A binder for this site must solve two chemical problems at once: cover a patch of hydrophobic side chains, and satisfy the charged groups and exposed backbone that lie among them. Burying the former is usually favorable, while burying the latter without a partner is costly. The target is the archaeal large ribosomal subunit protein uL18, and the binder is an 80-residue helical minibinder. All structures and outcomes described here come from computation rather than measurement.

Target sequence: MSHTPTYKMKFKRRRELSTDYKKRLALLKSGKARLVVRKSNNSATVEAVIYRKEGDIVKASFASPSLRKIGWKGHGGNLPSAYLAGYACAKKALKQGVKEAVLDMGLISPVHGSIPFAALKGAIDAGLTVPADSTVFPAQDRCMGKHISEETVKNFEEVKSAIDKAFG

Starting binder: MSIEEKAEEVYRRILEVLEEVFGLNLEDPEDFEEAKRLLRNGAIFTEVMLEYSREKGLGLSKFMRVYQAVREKLLEFIRQ

Predicted starting complex, target first:
């Protein structure tokens, strides 16, 4: 007797996880901010930016060279300085009503390693909601500069407190 | 999968976002220019890379190697 199908229907398969990032990216069209991280040899700049077709609107910006004005004595392009720039930018963004963002690392050269992720970690620690897998973050000890020196750690803590006072 | 094969997969997902999420027809010259502008805005690249890395369980070293390979493809796209 031939098998008249009752054959198995092909299940519609959802591509794993691709829909989540597509939904997040669609929010940019509705005004969700981007947390933009840019890196040069001597600096990290972090911005909270609203996408506009005719030109983006910067809601908050902080560049690591400005950390010197609040007591930072370290290099402007290392992990602690990137963390602090992200922390400061996020505090400023929160004051401007930006509570959530999507990360934008741009086309940063991979030679800069985990420095952009240090800036992201700083922004998240400041209270900005940015979807990210925590496995990409540098360890807290490295963000504080423990690999550099204990003096750097003390300076980092001082500057982070100053950021809280200035922008918190 | 090799680094290049991984990068090709990520690159295809990025083009898919441009078409499906942003509604661009990449054969239309105006849409092609908008695609270039959107890719200079690195949110698409960033989000697709992070999700791919999570899905495949990449460590930082492989993440950066795939990232570099995709970055080269995107720069070539933008130069057109």

Binder helix 1 lies against the target helix carrying Tyr21, Lys22 and Leu25, while helix 2 reaches target Tyr51. Helix 3 crosses target Arg24, Arg34 and the strand from Val102 to Asp104. Helix 4 follows the target loop around Leu107 and Pro110. Each mutant is built on the current lead, initially this starting design, and compared with it.

With E34W/A43K, the modelled interface deteriorates severely. Binder Glu34, in helix 2, hydrogen-bonds to target Tyr51. Ala43, at the start of helix 3, nestles against target Arg34 and Asp104 and hydrogen-bonds to Asp104 through its backbone. The mutant has no reliably predicted placement. A long, positive lysine may fit poorly beside Arg34, but the tryptophan could also be responsible.

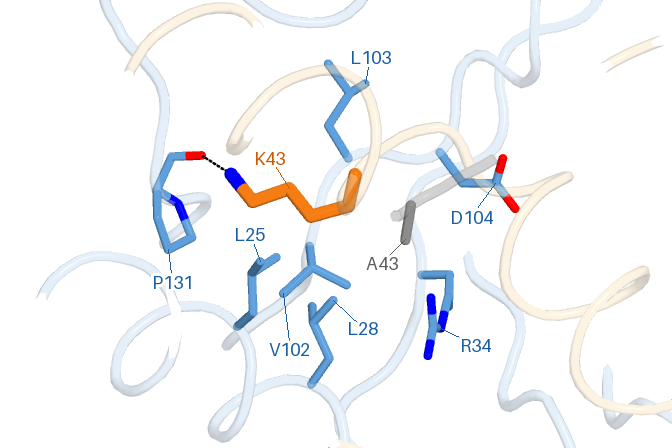
A43K near target Arg34, Leu103 and Asp104, with the old side chain gray, the new one orange and target residues blue. Only one of the repeated predictions is pictured each time, with dashes for its possible hydrogen bonds; some don't hold up in repeat predictions, and the text doesn't count them.

E47Q/F63L scores above the starting design and becomes the current lead. In helix 3, Glu47 forms a salt bridge with target Arg24 while lying against Leu25 and Val102. Gln47 keeps that packing, hydrogen-bonds to Arg24 and adds a hydrogen bond to the backbone of target Leu103. An amide can both donate and accept, which may suit this partly hydrophobic spot. In helix 4, Leu63 only grazes target Phe117, which Phe63 rested on. The gain belongs to the pair, since neither edit is tested alone.

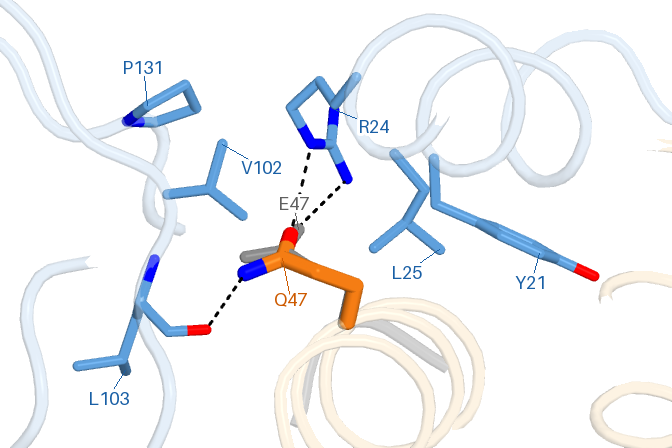
E47Q with target Arg24, Leu25, Val102 and Leu103.

N41S leaves the predicted interaction about the same. Binder Asn41, in the loop before helix 3, leans on target Arg34, whereas the shorter serine merely brushes Arg34, Asp104 and Gly106. In this background the lost packing seems to cost little, and the lead keeps its asparagine.

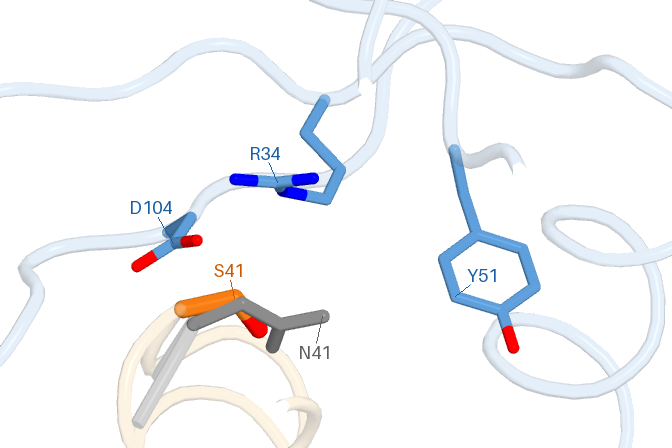
N41S with target Arg34, Tyr51 and Asp104.

The predicted effect of Q47N is neutral, so Gln47 stays. Asparagine, one methylene shorter, still hydrogen-bonds to target Arg24 and the Leu103 backbone, though it no longer reaches Val102. Helix 4 trades contacts with target Met105 and Pro110 for contacts with Val111. Either amide appears able to meet the polar needs of this position.

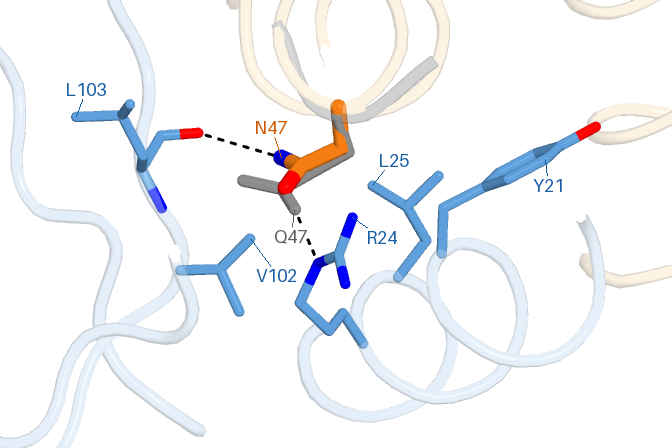
Q47N with target Arg24, Leu25, Val102 and Leu103.

R13P scores level with the current lead and is not kept. Proline usually strains a helix because it lacks a backbone NH, yet no penalty shows here in helix 1. Both side chains make only glancing contact with target Tyr21, suggesting a peripheral position.

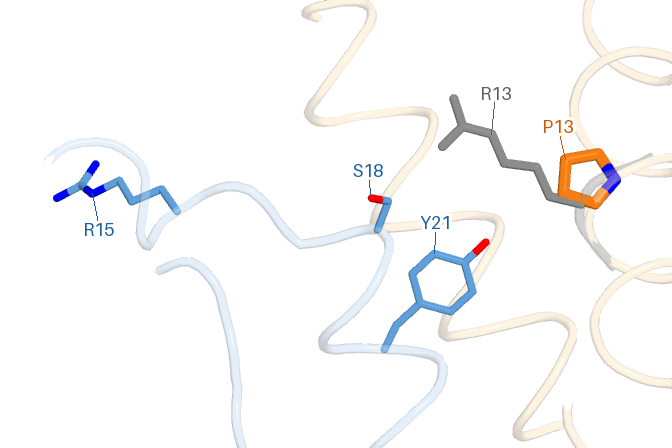
R13P with target Arg15, Ser18 and Tyr21.

For L60Q/L63Y, the modelled interaction gets weaker. Both helix 4 leucines lightly touch target Phe117, and Leu60 also skims Ser114. In the mutant the binder shifts, Gln60 finds no stable partner and Tyr63 just reaches target Met105. Adding polar groups beside a hydrophobic patch is a plausible cause, although the two edits cannot be separated.

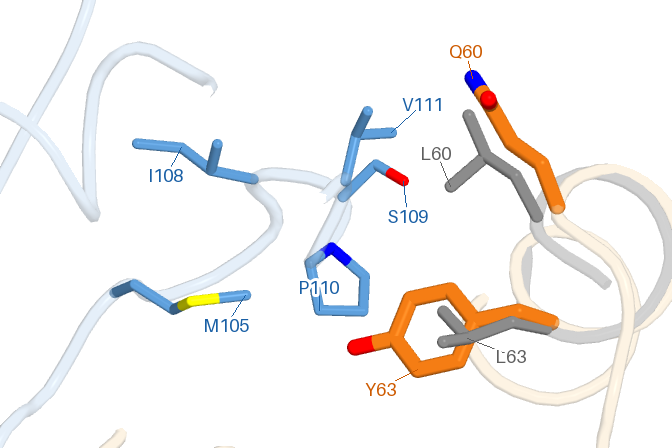
L60Q/L63Y near target Met105, Ile108 and Pro110, with the old binder laid onto the new pose.

N41H/A43R scores far below the current lead. His41 leaves target Arg34 for Tyr51. Arg43 lies against target Leu28 and Arg34 and hydrogen-bonds to the Leu28 backbone, but the alanine's contacts with Asp104 are gone. The binder moves, and helix 1 loses contacts with target Tyr21 and Lys22. The new contacts apparently cannot make up for this displacement.

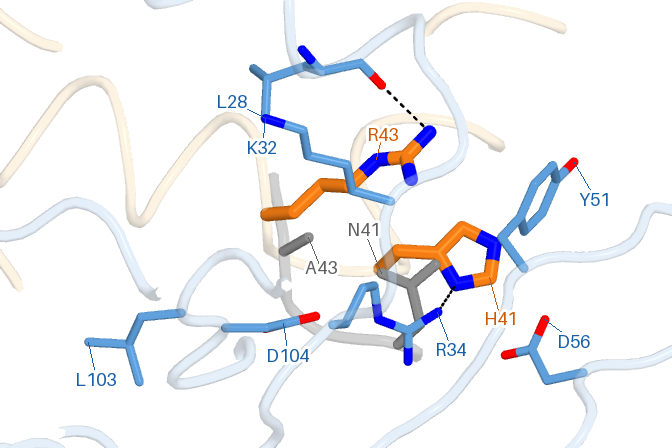
N41H/A43R with target Leu28, Arg34, Tyr51 and Asp104.

A43Y/R71Y has a negative predicted effect. Tyr43 contacts target Leu28, Arg34 and Asp104, but without the backbone hydrogen bond that Ala43 makes. In helix 4, Tyr71 still lies on target Leu107 while giving up the arginine's hydrogen bond to its backbone. Binder Glu16 also loses its salt bridge to target Lys22, and Leu75 lets go of Leu107. Either ring, or both, may disturb the fit.

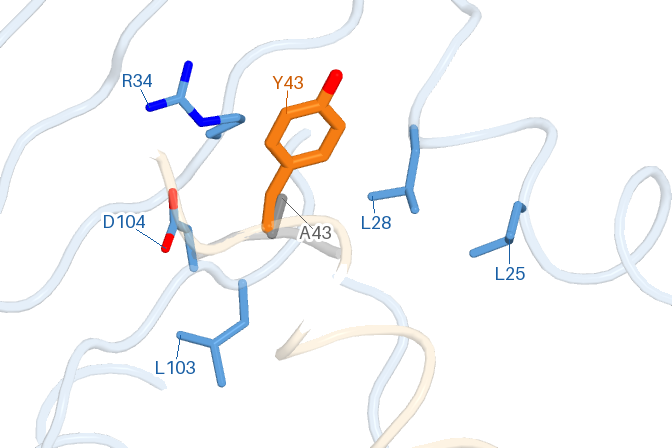
A43Y with target Leu28, Arg34 and Asp104.

The modelled interface deteriorates with L50Y. In the current lead, Leu50 of helix 3 sits against target Phe117. Tyrosine instead hydrogen-bonds to the backbone of target Asp133, the binder shifts, and helix 4 loses packing on Met105 and Pro110 while gaining some on Ile108. A compact hydrophobic side chain probably fits here better than a long ring with a polar tip.

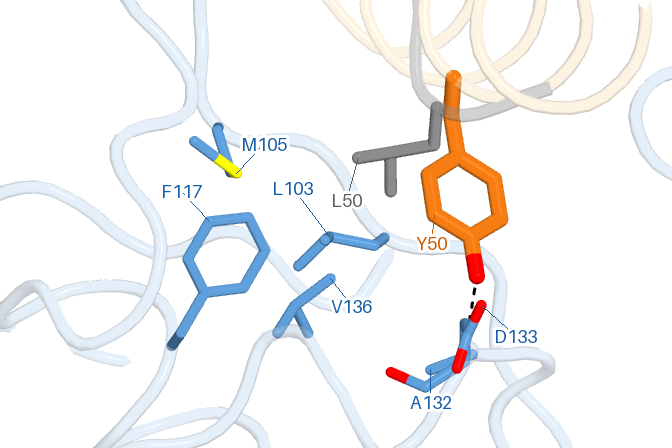
L50Y with target Met105, Phe117 and Asp133.

R71M makes no appreciable predicted difference, and Arg71 remains. Methionine preserves the contact with target Leu107 but cannot hydrogen-bond to its backbone, while binder Asn41 gains a backbone hydrogen bond to target Arg38. The hydrocarbon part of arginine may therefore supply much of what position 71 needs.

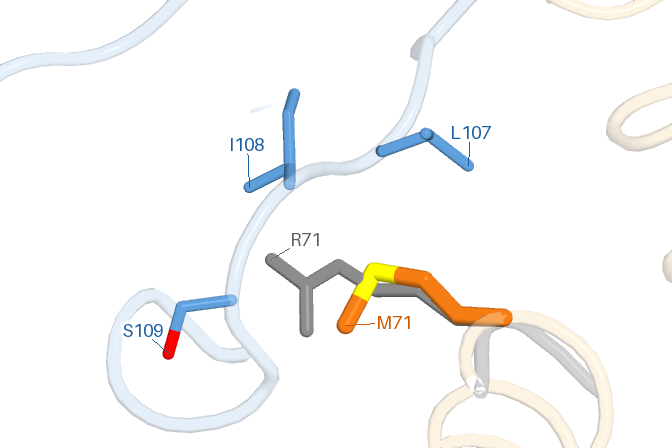
R71M with target Leu107, Ile108 and Ser109.

L75V scores about the same as the current lead and is set aside. Near the end of helix 4, the shorter valine keeps only faint contact with target Leu107, which Leu75 covers. Binder Leu38 also loses touch with target Tyr51. Neither peripheral contact appears essential.

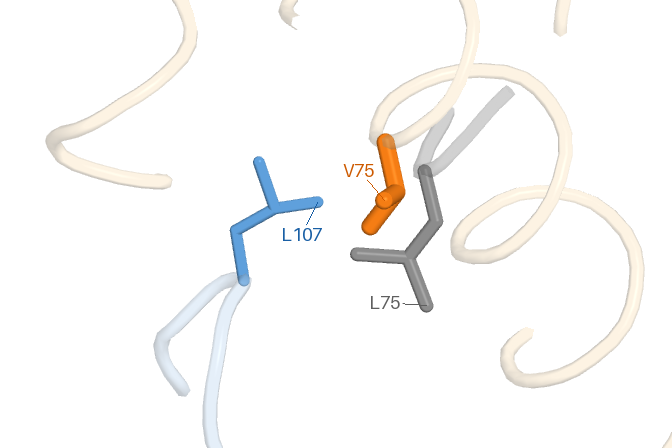
L75V with target Leu107.

With A43R alone, the predicted effect is strongly negative. The alanine's snug fit against target Arg34 and Asp104 gives way to a complex that cannot be modelled with confidence. This edit is thus damaging without any help from N41H. Every mutant with a larger residue at 43 has fared worse, which points to limited room, perhaps compounded for lysine and arginine by repulsion from Arg34.

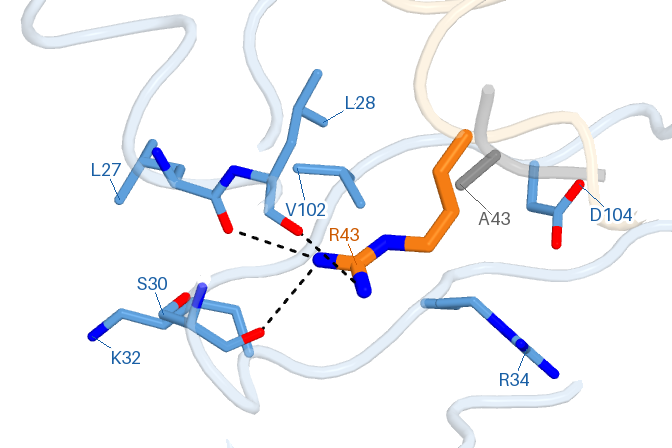
A43R with target Leu28, Arg34 and Asp104.

E20Y weakens the modelled interaction. Glu20 in helix 1 pairs with target Lys22, whereas tyrosine contacts target Leu17. The binder shifts and Glu16 loses its own salt bridge to Lys22, although helix 4 gains packing along the target loop. The acidic residue may help hold helix 1 in register.

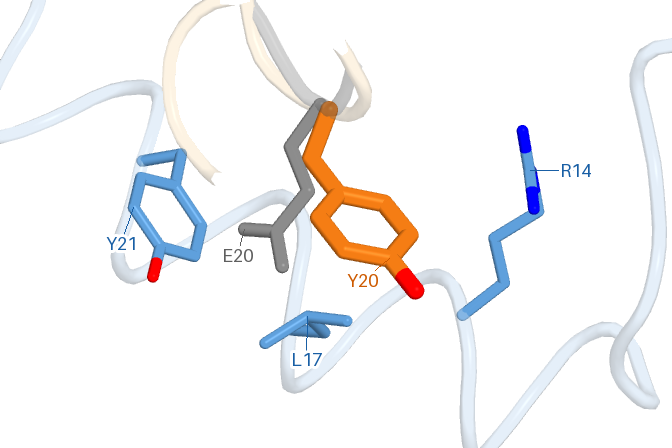
E20Y with target Arg14, Leu17 and Tyr21, with the old binder laid onto the new pose.

L38F improves the modelled interface and is carried forward. The phenylalanine in helix 2 actually makes less contact with target Tyr51 than the leucine does. Elsewhere, binder Gly42 gains a backbone hydrogen bond to target Asp104, and Leu74 settles on Leu107. The benefit may be indirect, but both contacts have appeared separately in mutants that did not improve, so they do not fully explain it.

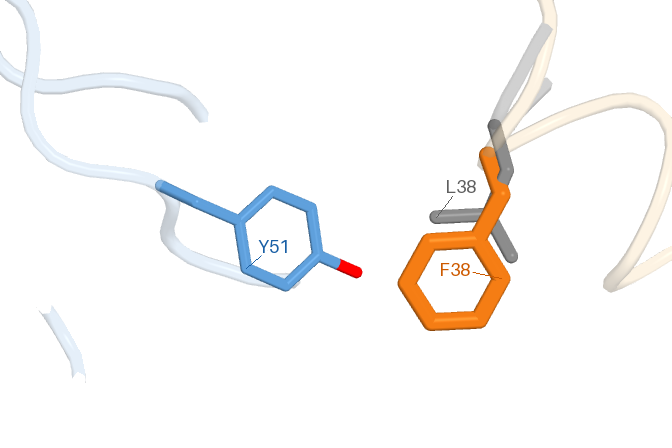
L38F with target Tyr51.

Q68M has a positive predicted effect and joins the current lead. By now Gln68 in helix 4 has no persistent target contact, whereas methionine rests on target Pro110. Its flexible, nonpolar side chain is a natural partner for a proline ring. Nearby, binder Met64 reaches target His112, Tyr67 hydrogen-bonds to the Met105 backbone and Arg71 contacts Pro110, suggesting that the helix sits more closely along the loop.

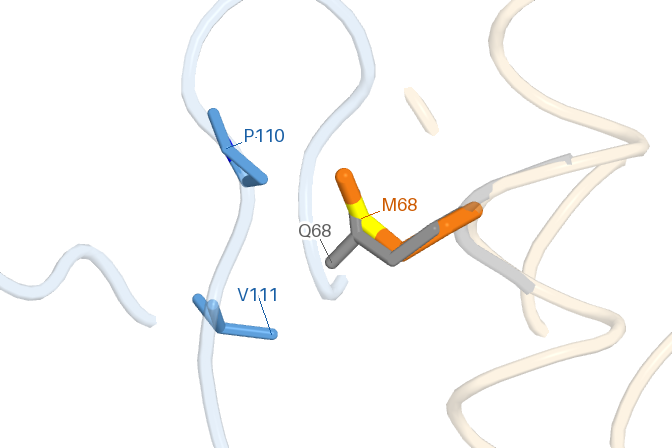
Q68M with target Pro110 and Val111.

N41S, now made on the lead containing Phe38 and Met68, scores far below it and is dropped. As before, serine barely reaches target Arg34, Asp104 and Gly106. This time binder Gly42 loses its hydrogen bond to Asp104 and Leu63 leaves Phe117, despite added packing from helices 1 and 2. Asn41 may support the loop arrangement of this newer lead. An edit that is neutral in one background can be costly in another.

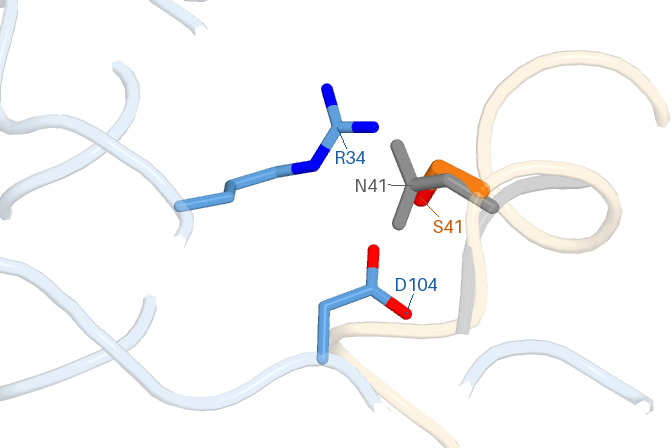
N41S with target Arg34 and Asp104.

The best design overall carries L38F/E47Q/F63L/Q68M. It scores far above the starting design, and its interface is predicted with confidence.

Final binder: MSIEEKAEEVYRRILEVLEEVFGLNLEDPEDFEEAKRFLRNGAIFTQVMLEYSREKGLGLSKLMRVYMAVREKLLEFIRQ

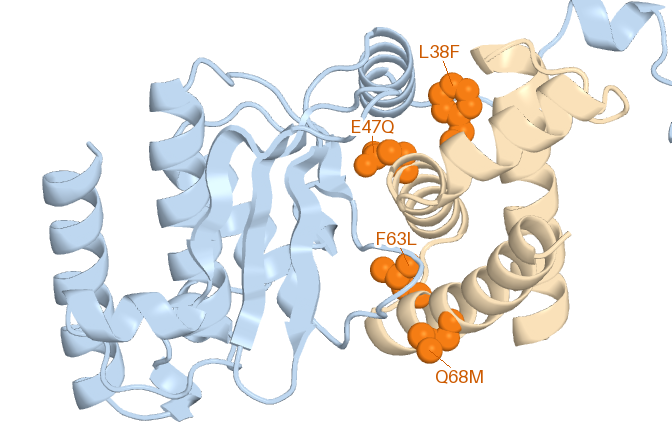
The final complex, with the target pale blue, the binder pale orange and side chains that differ from the start as orange spheres.

The predictions favor a binder that fits closely against the target strand around Asp104. That means a small alanine at binder position 43, with Asn41 on target Arg34 and the Gly42 backbone bonded to Asp104. Along helix 3, Thr46 hydrogen-bonds to the target Met105 backbone, an amide at 47 bridges Arg24 and the Leu103 backbone, and Glu51 pairs with Arg24.

Around this polar center, the models favor nonpolar side chains: leucines at binder positions 50, 60 and 63 against target Phe117, methionine at 68 on Pro110, and Val17 and Val21 on Leu25. Binder Tyr67 and Arg71 combine packing with hydrogen bonds to the target loop's backbone, though methionine is tolerated at 71. Phenylalanine is preferred at 38, for reasons the contacts leave unclear. The predictions argue against bulky or positive residues at 43, tyrosine at 50 or in place of Glu20, polar replacements at 60 and 63 together, and serine at 41 once Phe38 and Met68 are present.